# Interface edits in an antibody Fv against a BRCT domain-containing protein

Target, a BRCT domain-containing protein from a Rhodospirillaceae bacterium: MAGKTLVFTGTLTAMGRAEAKMQAERYGARVSNTISKKTDYLIAGEAAGSKATKAQQLGITILSEEEWISLLDDYSS

Starting Fv: VH: QVQLVQSGAEVRKPGASVKVSCKASGDNFRHYQISWVRQAPGQGLEWMGGIFPISGTTNYAQAFQGRVTITANESTSTAYMELSSLRSEDTAIYYCARSRVFDLEFDYWGAGTLVTVSS VL: DIQMTQSPSTLSASIGDRVTITCRASEGIEKLLAWYQQKPGKAPKLLIYKADNLESGAPSRFSGSGSGTDFTLTISSLQPDDFATYYCQQYKRNILTFGGGTKLEIK

In silico complex, binder last:
Amino acid sequence: MAGKTLVFTGTLTAMGRAEAKMQAERYGARVSNTISKKTDYLIAGEAAGSKATKAQQLGITILSEEEWISLLDDYSS
Amino acid sequence: QVQLVQSGAEVRKPGASVKVSCKASGDNFRHYQISWVRQAPGQGLEWMGGIFPISGTTNYAQAFQGRVTITANESTSTAYMELSSLRSEDTAIYYCARSRVFDLEFDYWGAGTLVTVSS
Amino acid sequence: DIQMTQSPSTLSASIGDRVTITCRASEGIEKLLAWYQQKPGKAPKLLIYKADNLESGAPSRFSGSGSGTDFTLTISSLQPDDFATYYCQQYKRNILTFGGGTKLEIK
């Protein structure tokens, strides 16, 4: 994930946002609080709000928490 | 090993459409972005667009926006590229290529599909 | 979109030569650059990823360097199998772009 920018939004049920951020940063990603055209992935937990809508409008890849975990497991294997 | 198997050569007239398939072997098809890259005779590589099957997200190069549609079928581990309103300058070899998880370098390529557009 | 300018477009060299090919990005891409080798009638093959990591199975005479906007592919001692066309590709953005290619020919 080196050089990729991630945004986490909504409520994550399998891991906390701090843990999700640490895992992403361990693999070289940047974690931002704001969605922009520079955002590579949005990980949307429960009750994802306006950030998910903005990501859709910008054509940014949106992943559920479950999808994120599935990808991360494959990536780290 | 992963293999990307593409459909056979196609001949079309100007104004028609063509749809090329790319079947990926291996596990976790939905985890890997599939891109389409074309190469006209004697020319360089041109990225057309790609799909991330897990999210359904597509991205298209500006030159192909409005003419190209890229889709994927997870149950058959197959990606598709459809190019419409064909012109003679669309005569090219069309490659599919697979990215790594999260990282977008292309580690696997199909053998290419020749599409010939002639009157 | 990020434009990739590759030079030279054609390079003539002899077996045993040290060969250098360059690639410049129109904006900073960090190390998110790949190099591919393509032989006539064949699909491209990944050689280098993240600017300076040699792909498994690629010969050790290939190396990459650079970060930001300026990148270099080096072949330390040119072999007959290395006569091909080489492409750089950025993947910093979701719209991916290739350089124009460098055709490496026998002198």
């Amino acid at each position: 994930m080196a050089g990729k920018t991630l945004v986490f939004t909504g409520t994550l049920t399998a891991m906390g946002r701090a843990e999700a951020k640490m895992q992403a940063e361990r693999y070289g990603a940047r974690v931002s609080n704001t969605i922009s055209k520079k955002t590579d992935y949005l990980i949307a937990g429960e009750a994802a709000g306006s950030k998910a809508t903005k990501a859709q409008q910008l054509g940014i890849t949106i992943l559920s928490e479950e999808e994120w975990i599935s990808l991360l497991d494959d990536y780290s294997s | 090993q992963v293999q990307l198997v593409q459909s056979g050569a196609e001949v079309r007239k100007p104004g028609a459409s063509v749809k090329v398939s790319c079947k990926a072997s291996g596990d976790n098809f939905r985890h890997y972005q599939i891109s389409w890259v074309r190469q006209a005779p004697g020319q360089g590589l041109e990225w057309m667009g790609g799909i991330f099957p897990i999210s359904g997200t597509t991205n298209y190069a500006q030159a192909f926006q409005g003419r190209v549609t890229i889709t994927a079928n997870e149950s058959t581990s197959t990606a598709y590229m459809e190019l419409s309103s064909l012109r003679s300058e669309d005569t090219a070899i069309y490659y599919c290529a697979r990215s790594r998880v999260f990282d977008l370098e292309f580690d696997y390529w199909g053998a290419g599909t020749l599409v010939t557009v002639s009157s | 979109d990020i434009q990739m300018t590759q030079s030279p477009s054609t390079l003539s060299a002899s077996i045993g030569d040290r060969v250098t090919i360059t690639c410049r990005a129109s904006e900073g891409i960090e190390k998110l650059l790949a190099w591919y080798q393509q032989k006539p009638g064949k699909a491209p093959k990944l050689l280098i990823y993240k600017a300076d990591n040699l792909e498994s199975g690629a010969p050790s005479r290939f190396s990459g360097s650079g970060s930001g906007t300026d990148f270099t592919l080096t072949i330390s001692s040119l072999q007959p199998d290395d006569f091909a066309t080489y492409y750089c590709q950025q993947y910093k953005r979701n719209i991916l772009t290739f350089g124009g290619g460098t055709k490496l020919e026998i002198k």

The site combines a hydrophobic patch (M1, Y41, L63, W68, L71, Y75) with acidic D40, E67 and D74 and basic K4 and R30. Target residues have no prefix, while H: and L: mark the binder's heavy and light chains, each numbered sequentially. All structures and outcomes are computed predictions, not measurements. Each candidate is built on and compared with the baseline, the best design so far.

## H:S55N/L:K92R

With H:S55N/L:K92R, predicted association is favored over the starting design. In CDR-H2, H:N55 hydrogen-bonds to the I62 backbone, where serine only grazes the target. In CDR-L3, L:R92 stays near like-charged R30 but adds a salt bridge to D40 and a hydrogen bond to the K38 backbone. Either edit could account for the gain, and both enter the baseline.

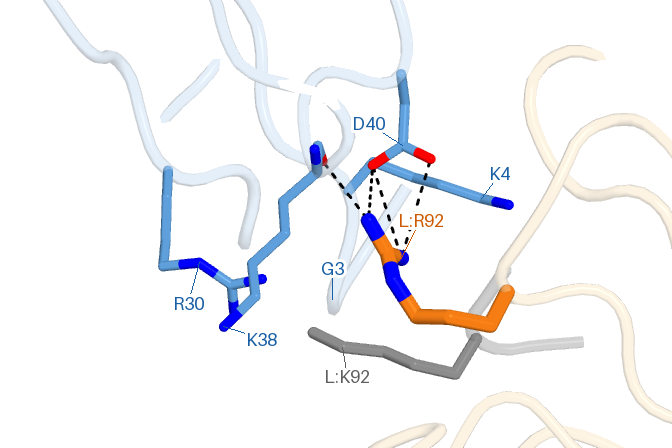
L:K92R beside R30, K38 and D40, with the old side chain gray, the new one orange and target residues blue. The close-ups each come from a single predicted structure, whose polar contacts are dashed; the discussion ignores those that don't recur across predictions.

## H:Y32S/L:L32G

With H:Y32S/L:L32G, predicted binding suffers. The short serine in CDR-H1 loses tyrosine's hydrogen bond to D74, and neighboring H:H31 loses its own. In CDR-L1, glycine gives up faint contacts with G3 and K4. Lost reach is a plausible cause, and neither edit is kept.

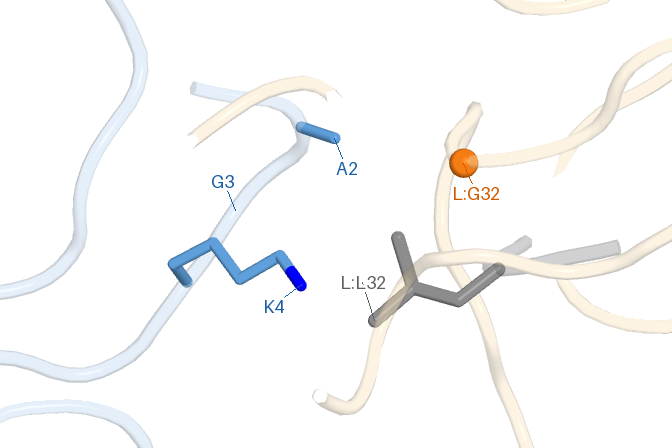
L:L32G beside A2, G3 and K4.

## H:R30Y/H:L104T/L:L32I/L:R92F

H:R30Y/H:L104T/L:L32I/L:R92F is expected to make the binder inferior to the baseline. L:F92 rests on G3 but cannot supply arginine's bonds to D40 and K38, while H:Y30 loses a hydrogen bond to S70. L:I32 gains packing against A2 and G3, and H:T104 remains marginal. The new packing apparently fails to offset the polar losses, and the baseline stands.

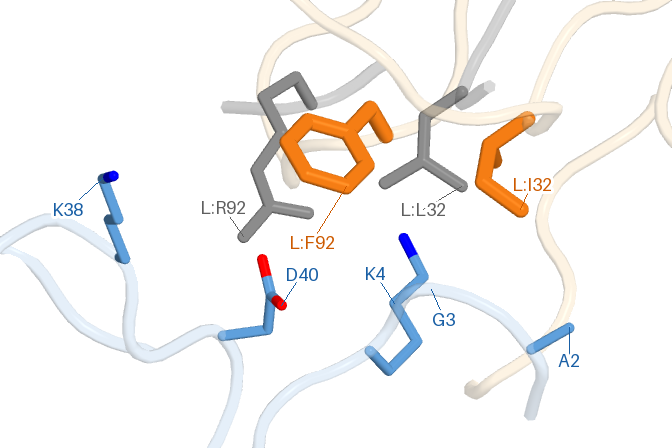
L:R92F/L:L32I with A2, G3, K38 and D40.

## H:F102V/L:R93H

For the binder carrying H:F102V/L:R93H, modelled association is strongly disfavored. In CDR-H3, H:F102 spans the hydrophobic patch; valine retains M1, Y41 and Y75 but no longer reaches W68, L71 or L72. Both L:R93 and L:H93 merely brush the target, so lost hydrophobic packing is the likelier cause. Both edits are dropped.

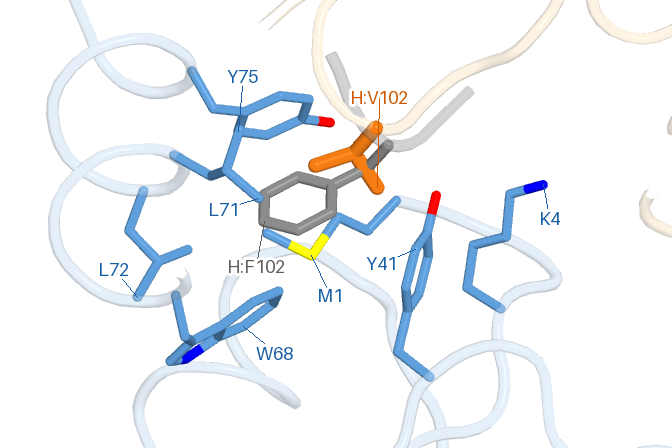
H:F102V among M1, Y41, W68, L71, L72 and Y75.

## H:L104P/H:E105Y/L:Y91D/L:I95P

With H:L104P/H:E105Y/L:Y91D/L:I95P, computed binding improves. The L:D91 backbone hydrogen-bonds to K4, which the baseline tyrosine only skims, and its negative charge may suit that lysine. H:P104 makes little contact, and H:Y105 and L:P95 make no lasting contact, though prolines may constrain the loops.

Elsewhere, H:N55 gains a hydrogen bond to E67 and H:R100 one to the D74 backbone, while H:R30 and H:Y32 lose theirs. No single edit can be credited, and all four are carried forward.

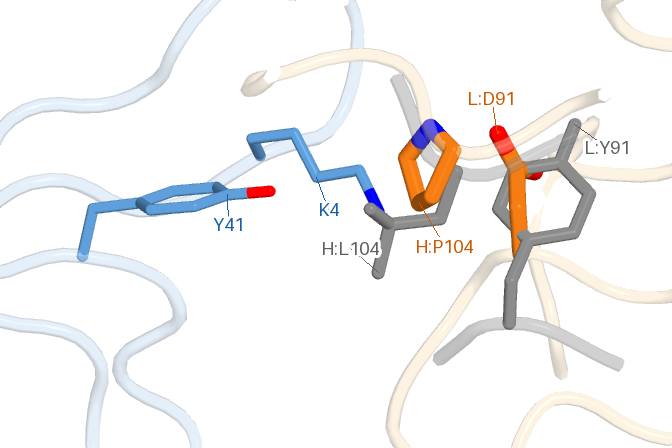
L:Y91D/H:L104P near K4 and Y41.

## H:Q33M/L:K31E

H:Q33M/L:K31E is predicted to leave the binder on par with the baseline. Neither position, in CDR-H1 and CDR-L1 respectively, steadily engages the target before or after. A hydrogen bond appears between H:N59 and T61 without evident benefit, and the edits are not retained.

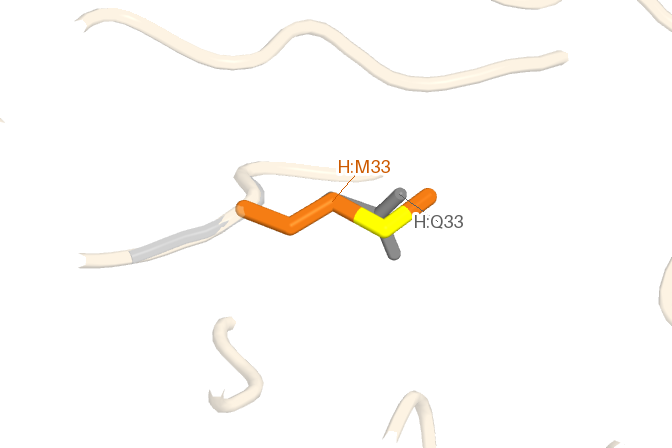
H:Q33M, with no target residue close enough to draw.

## H:R30Y/H:D103Y

For H:R30Y/H:D103Y, predicted association is strongly disfavored. In CDR-H3, H:D103 hydrogen-bonds to Y75 and the M1 backbone. Tyrosine packs against both but keeps only the M1 bond, and L:K50 loses its bond to the A2 backbone. H:Y30, like arginine, hardly meets S70. This suggests a preference for a compact acceptor beside M1 and Y75. The baseline stays.

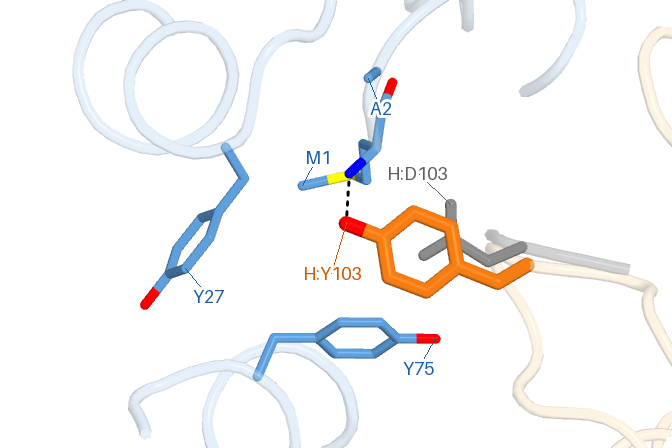
H:D103Y with M1, A2, Y27 and Y75.

## H:N55S/H:P104L/L:L32G/L:D91N

With H:N55S/H:P104L/L:L32G/L:D91N, modelled binding suffers greatly. The two light-chain positions lose their hold on K4, H:L104 remains peripheral, and the binder shifts on the target. H:S55 bonds to S64 and E67 instead of I62 and E67, while H:H31 and H:I54 lose their packing against L71. The rearrangement obscures individual effects, and the candidate is discarded.

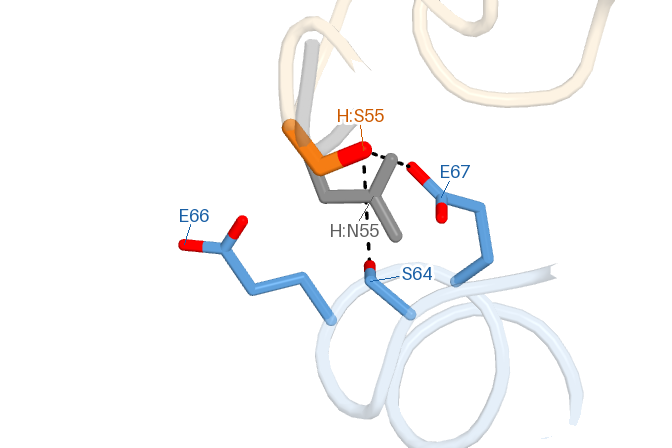
H:N55S near S64, E66 and E67, with the old binder superposed on the new pose.

## H:I54L/H:D103Y

H:I54L/H:D103Y is expected to make the binder far inferior to the baseline. In CDR-H2, leucine preserves packing against E67 and L71. H:Y103 again loses the Y75 hydrogen bond, although it now bonds to the backbones of both M1 and A2. A large setback with two different partner edits points toward H:D103Y. Neither edit is kept.

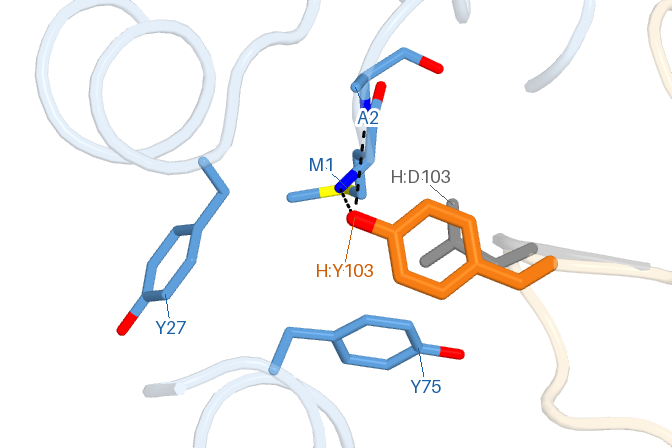
H:D103Y beside M1, A2, Y27 and Y75.

## H:F102Y/H:D103L

For the binder carrying H:F102Y/H:D103L, computed association is strongly disfavored. No reliable binding arrangement emerges, so the new contacts are unknown. Tyrosine would bring a hydroxyl into the hydrophobic patch, and leucine's side chain cannot replace aspartate's hydrogen bonds; either could contribute. The baseline is unchanged.

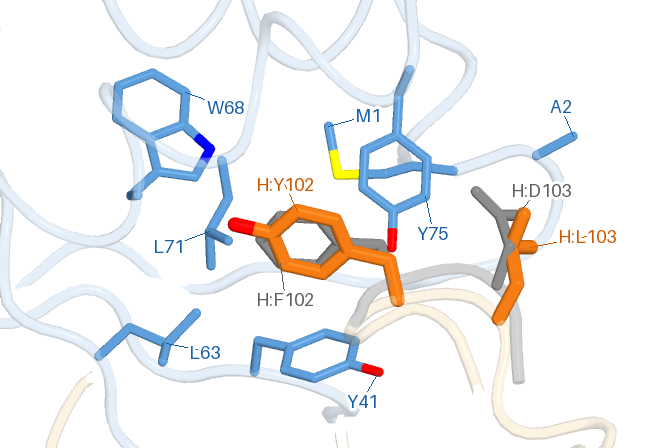
H:F102Y/H:D103L with M1, Y41, W68, L71 and Y75.

## H:P53L/L:R93S

With H:P53L/L:R93S, predicted binding improves. The contacts do not explain why: neither position steadily meets the target before or after, H:H31 loses its S70 hydrogen bond, and H:I54 loses its L71 packing. An indirect effect on the shape of CDR-H2 or CDR-L3 is possible. Both edits join the baseline.

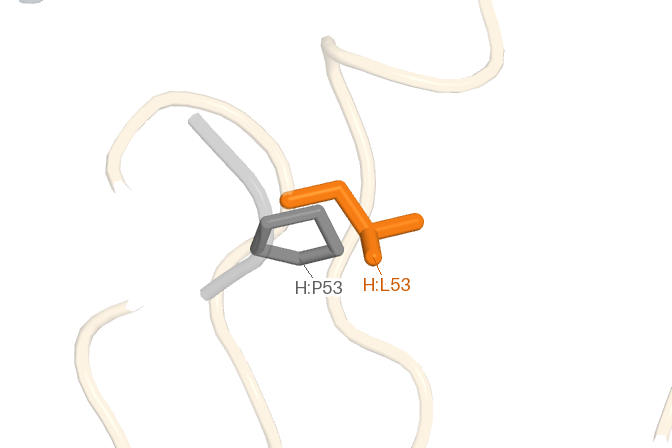
H:P53L, with no target residue near enough to show.

## H:D103M/L:R92K

H:D103M/L:R92K is predicted to make the binder far inferior to the baseline. Methionine lies against Y75 but forfeits the hydrogen bonds to it and M1. L:K92 keeps the bond to the G3 backbone yet loses the D40 salt bridge, so positive charge alone does not seem to secure that pairing. Both edits are rejected.

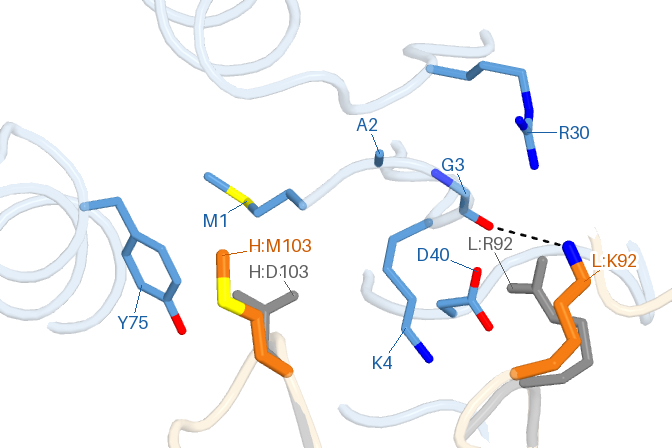
L:R92K/H:D103M with M1, G3, R30, D40 and Y75.

## H:N55I/H:R100I/H:F102M/H:P104L

For H:N55I/H:R100I/H:F102M/H:P104L, modelled association is strongly disfavored. The edits remove hydrogen-bond partners of E67 and D74, the aromatic ring on the hydrophobic patch, and the CDR-H3 proline. The binder cannot be placed with confidence, leaving the cause unresolved, and the baseline holds.

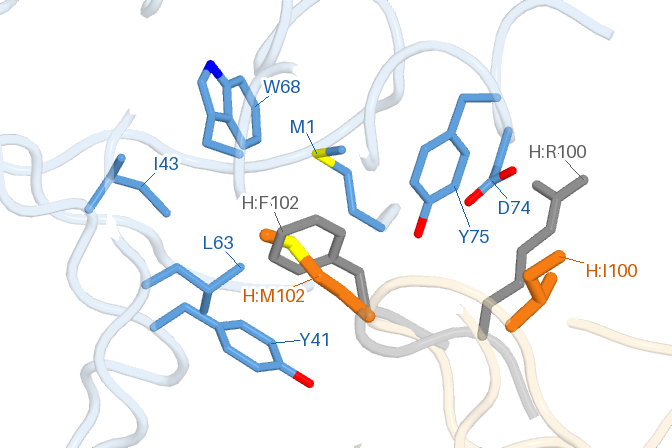
H:F102M/H:R100I with M1, Y41, W68, D74 and Y75.

## H:F52Y/H:F102Q

With H:F52Y/H:F102Q, computed binding suffers greatly. In the baseline, H:F52 rests against T61 and H:F102 covers the hydrophobic patch. Polar glutamine is probably a poor match for that surface, but the new complex is too uncertain to interpret. Neither edit advances.

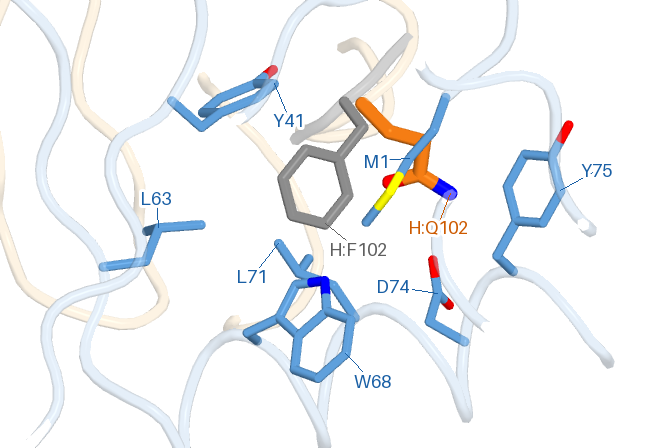
H:F102Q with M1, Y41, L63, W68, L71 and Y75.

## H:Y32Q/H:F52E/H:P104Q/L:D91Y

H:Y32Q/H:F52E/H:P104Q/L:D91Y is expected to leave the binder far inferior to the baseline. H:E52 loses the T61 packing, while the two glutamines leave their positions' contacts unchanged. L:Y91 retains the backbone bond to K4 but removes a nearby negative charge. Packing, charge and loop rigidity may all contribute, and the set is dropped.

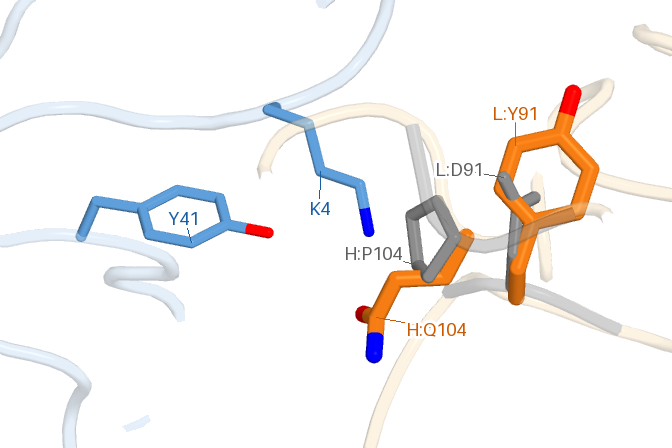
L:D91Y/H:P104Q near K4 and Y41.

## H:H31F/H:I54L

For the binder carrying H:H31F/H:I54L, predicted association is disfavored. H:F31 packs against S70 and D74 rather than L71 and D74, and its ring cannot form histidine's hydrogen bond to D74. H:L54 adds L71 packing and H:R100 gains a D74 salt bridge, apparently without compensating. The baseline is retained.

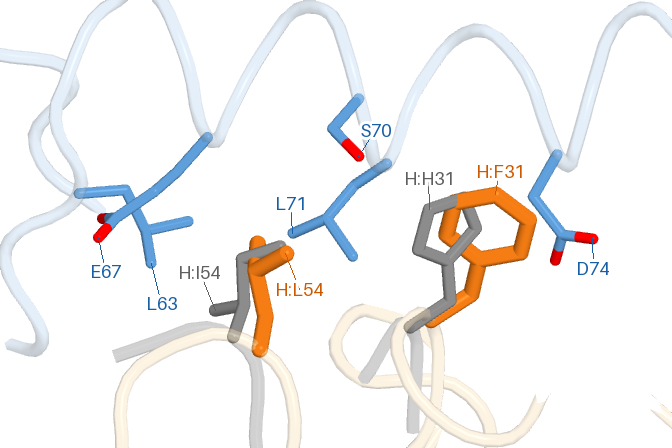
H:H31F/H:I54L beside E67, S70, L71 and D74.

## H:R100K/L:E30S/L:L32A/L:D91F

With H:R100K/L:E30S/L:L32A/L:D91F, modelled binding suffers greatly. H:K100 preserves arginine's contacts with D74 and Y75, and L:F91 keeps the backbone bond to K4. However, L:S30 loses the R30 salt bridge and L:A32 loses the K4 packing. Removing two acidic residues facing this basic region plausibly contributes. None of the edits is kept.

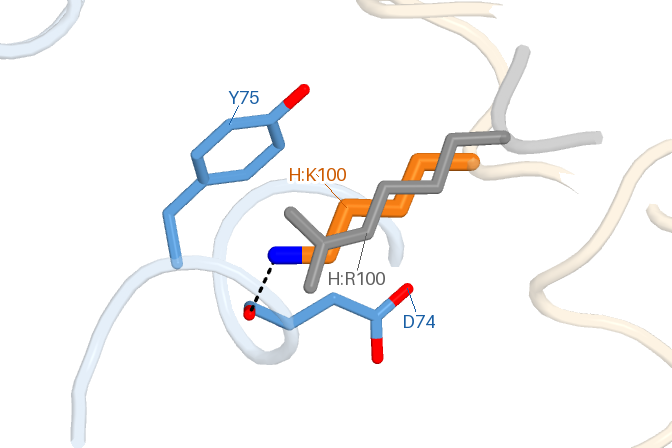
H:R100K beside D74 and Y75.

## Final design and target preferences

The best design carries H:P53L/H:S55N/H:L104P/H:E105Y/L:Y91D/L:K92R/L:R93S/L:I95P. It is predicted to bind far better than the starting Fv, with a confidently modelled interface.

Final Fv: VH: QVQLVQSGAEVRKPGASVKVSCKASGDNFRHYQISWVRQAPGQGLEWMGGIFLINGTTNYAQAFQGRVTITANESTSTAYMELSSLRSEDTAIYYCARSRVFDPYFDYWGAGTLVTVSS VL: DIQMTQSPSTLSASIGDRVTITCRASEGIEKLLAWYQQKPGKAPKLLIYKADNLESGAPSRFSGSGSGTDFTLTISSLQPDDFATYYCQQDRSNPLTFGGGTKLEIK

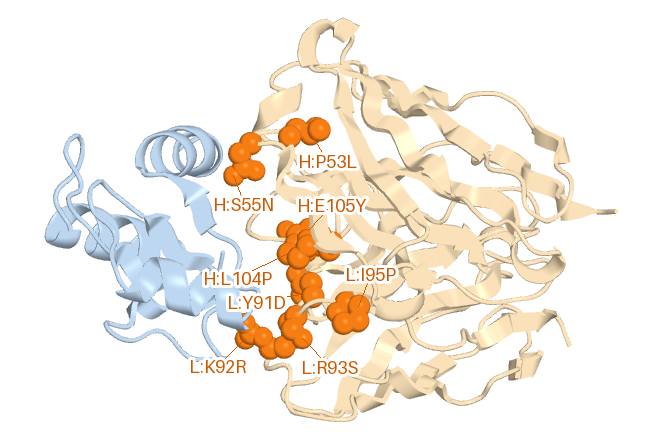
The final complex, with the target pale blue, the binder pale orange and side chains that differ from the start as orange spheres.

The predictions favor a hydrophobic center bordered by matched polar groups, although every candidate combines edits, so single-position preferences remain inferences. At the center, they favor the phenyl ring of H:F102 across M1, Y41, L63, W68, L71 and Y75. It is flanked by H:V101 against L71 and by the compact carboxylate of H:D103, which bonds to M1 and Y75.

Along the target's acidic helix, they favor hydrogen-bond donors: H:N55 for E67, and H:H31 and H:R100 for D74, with nonpolar packing from H:F52 and H:I54 nearby. On the light chain, they favor acidic L:E30 and L:D91 facing R30 and K4, the bulk of L:L32 against K4, and L:R92 reaching D40.

The changes to avoid, on these predictions, are replacing H:F102 or H:D103, shrinking L:L32, and trading hydrogen bonds or salt bridges for extra nonpolar contact.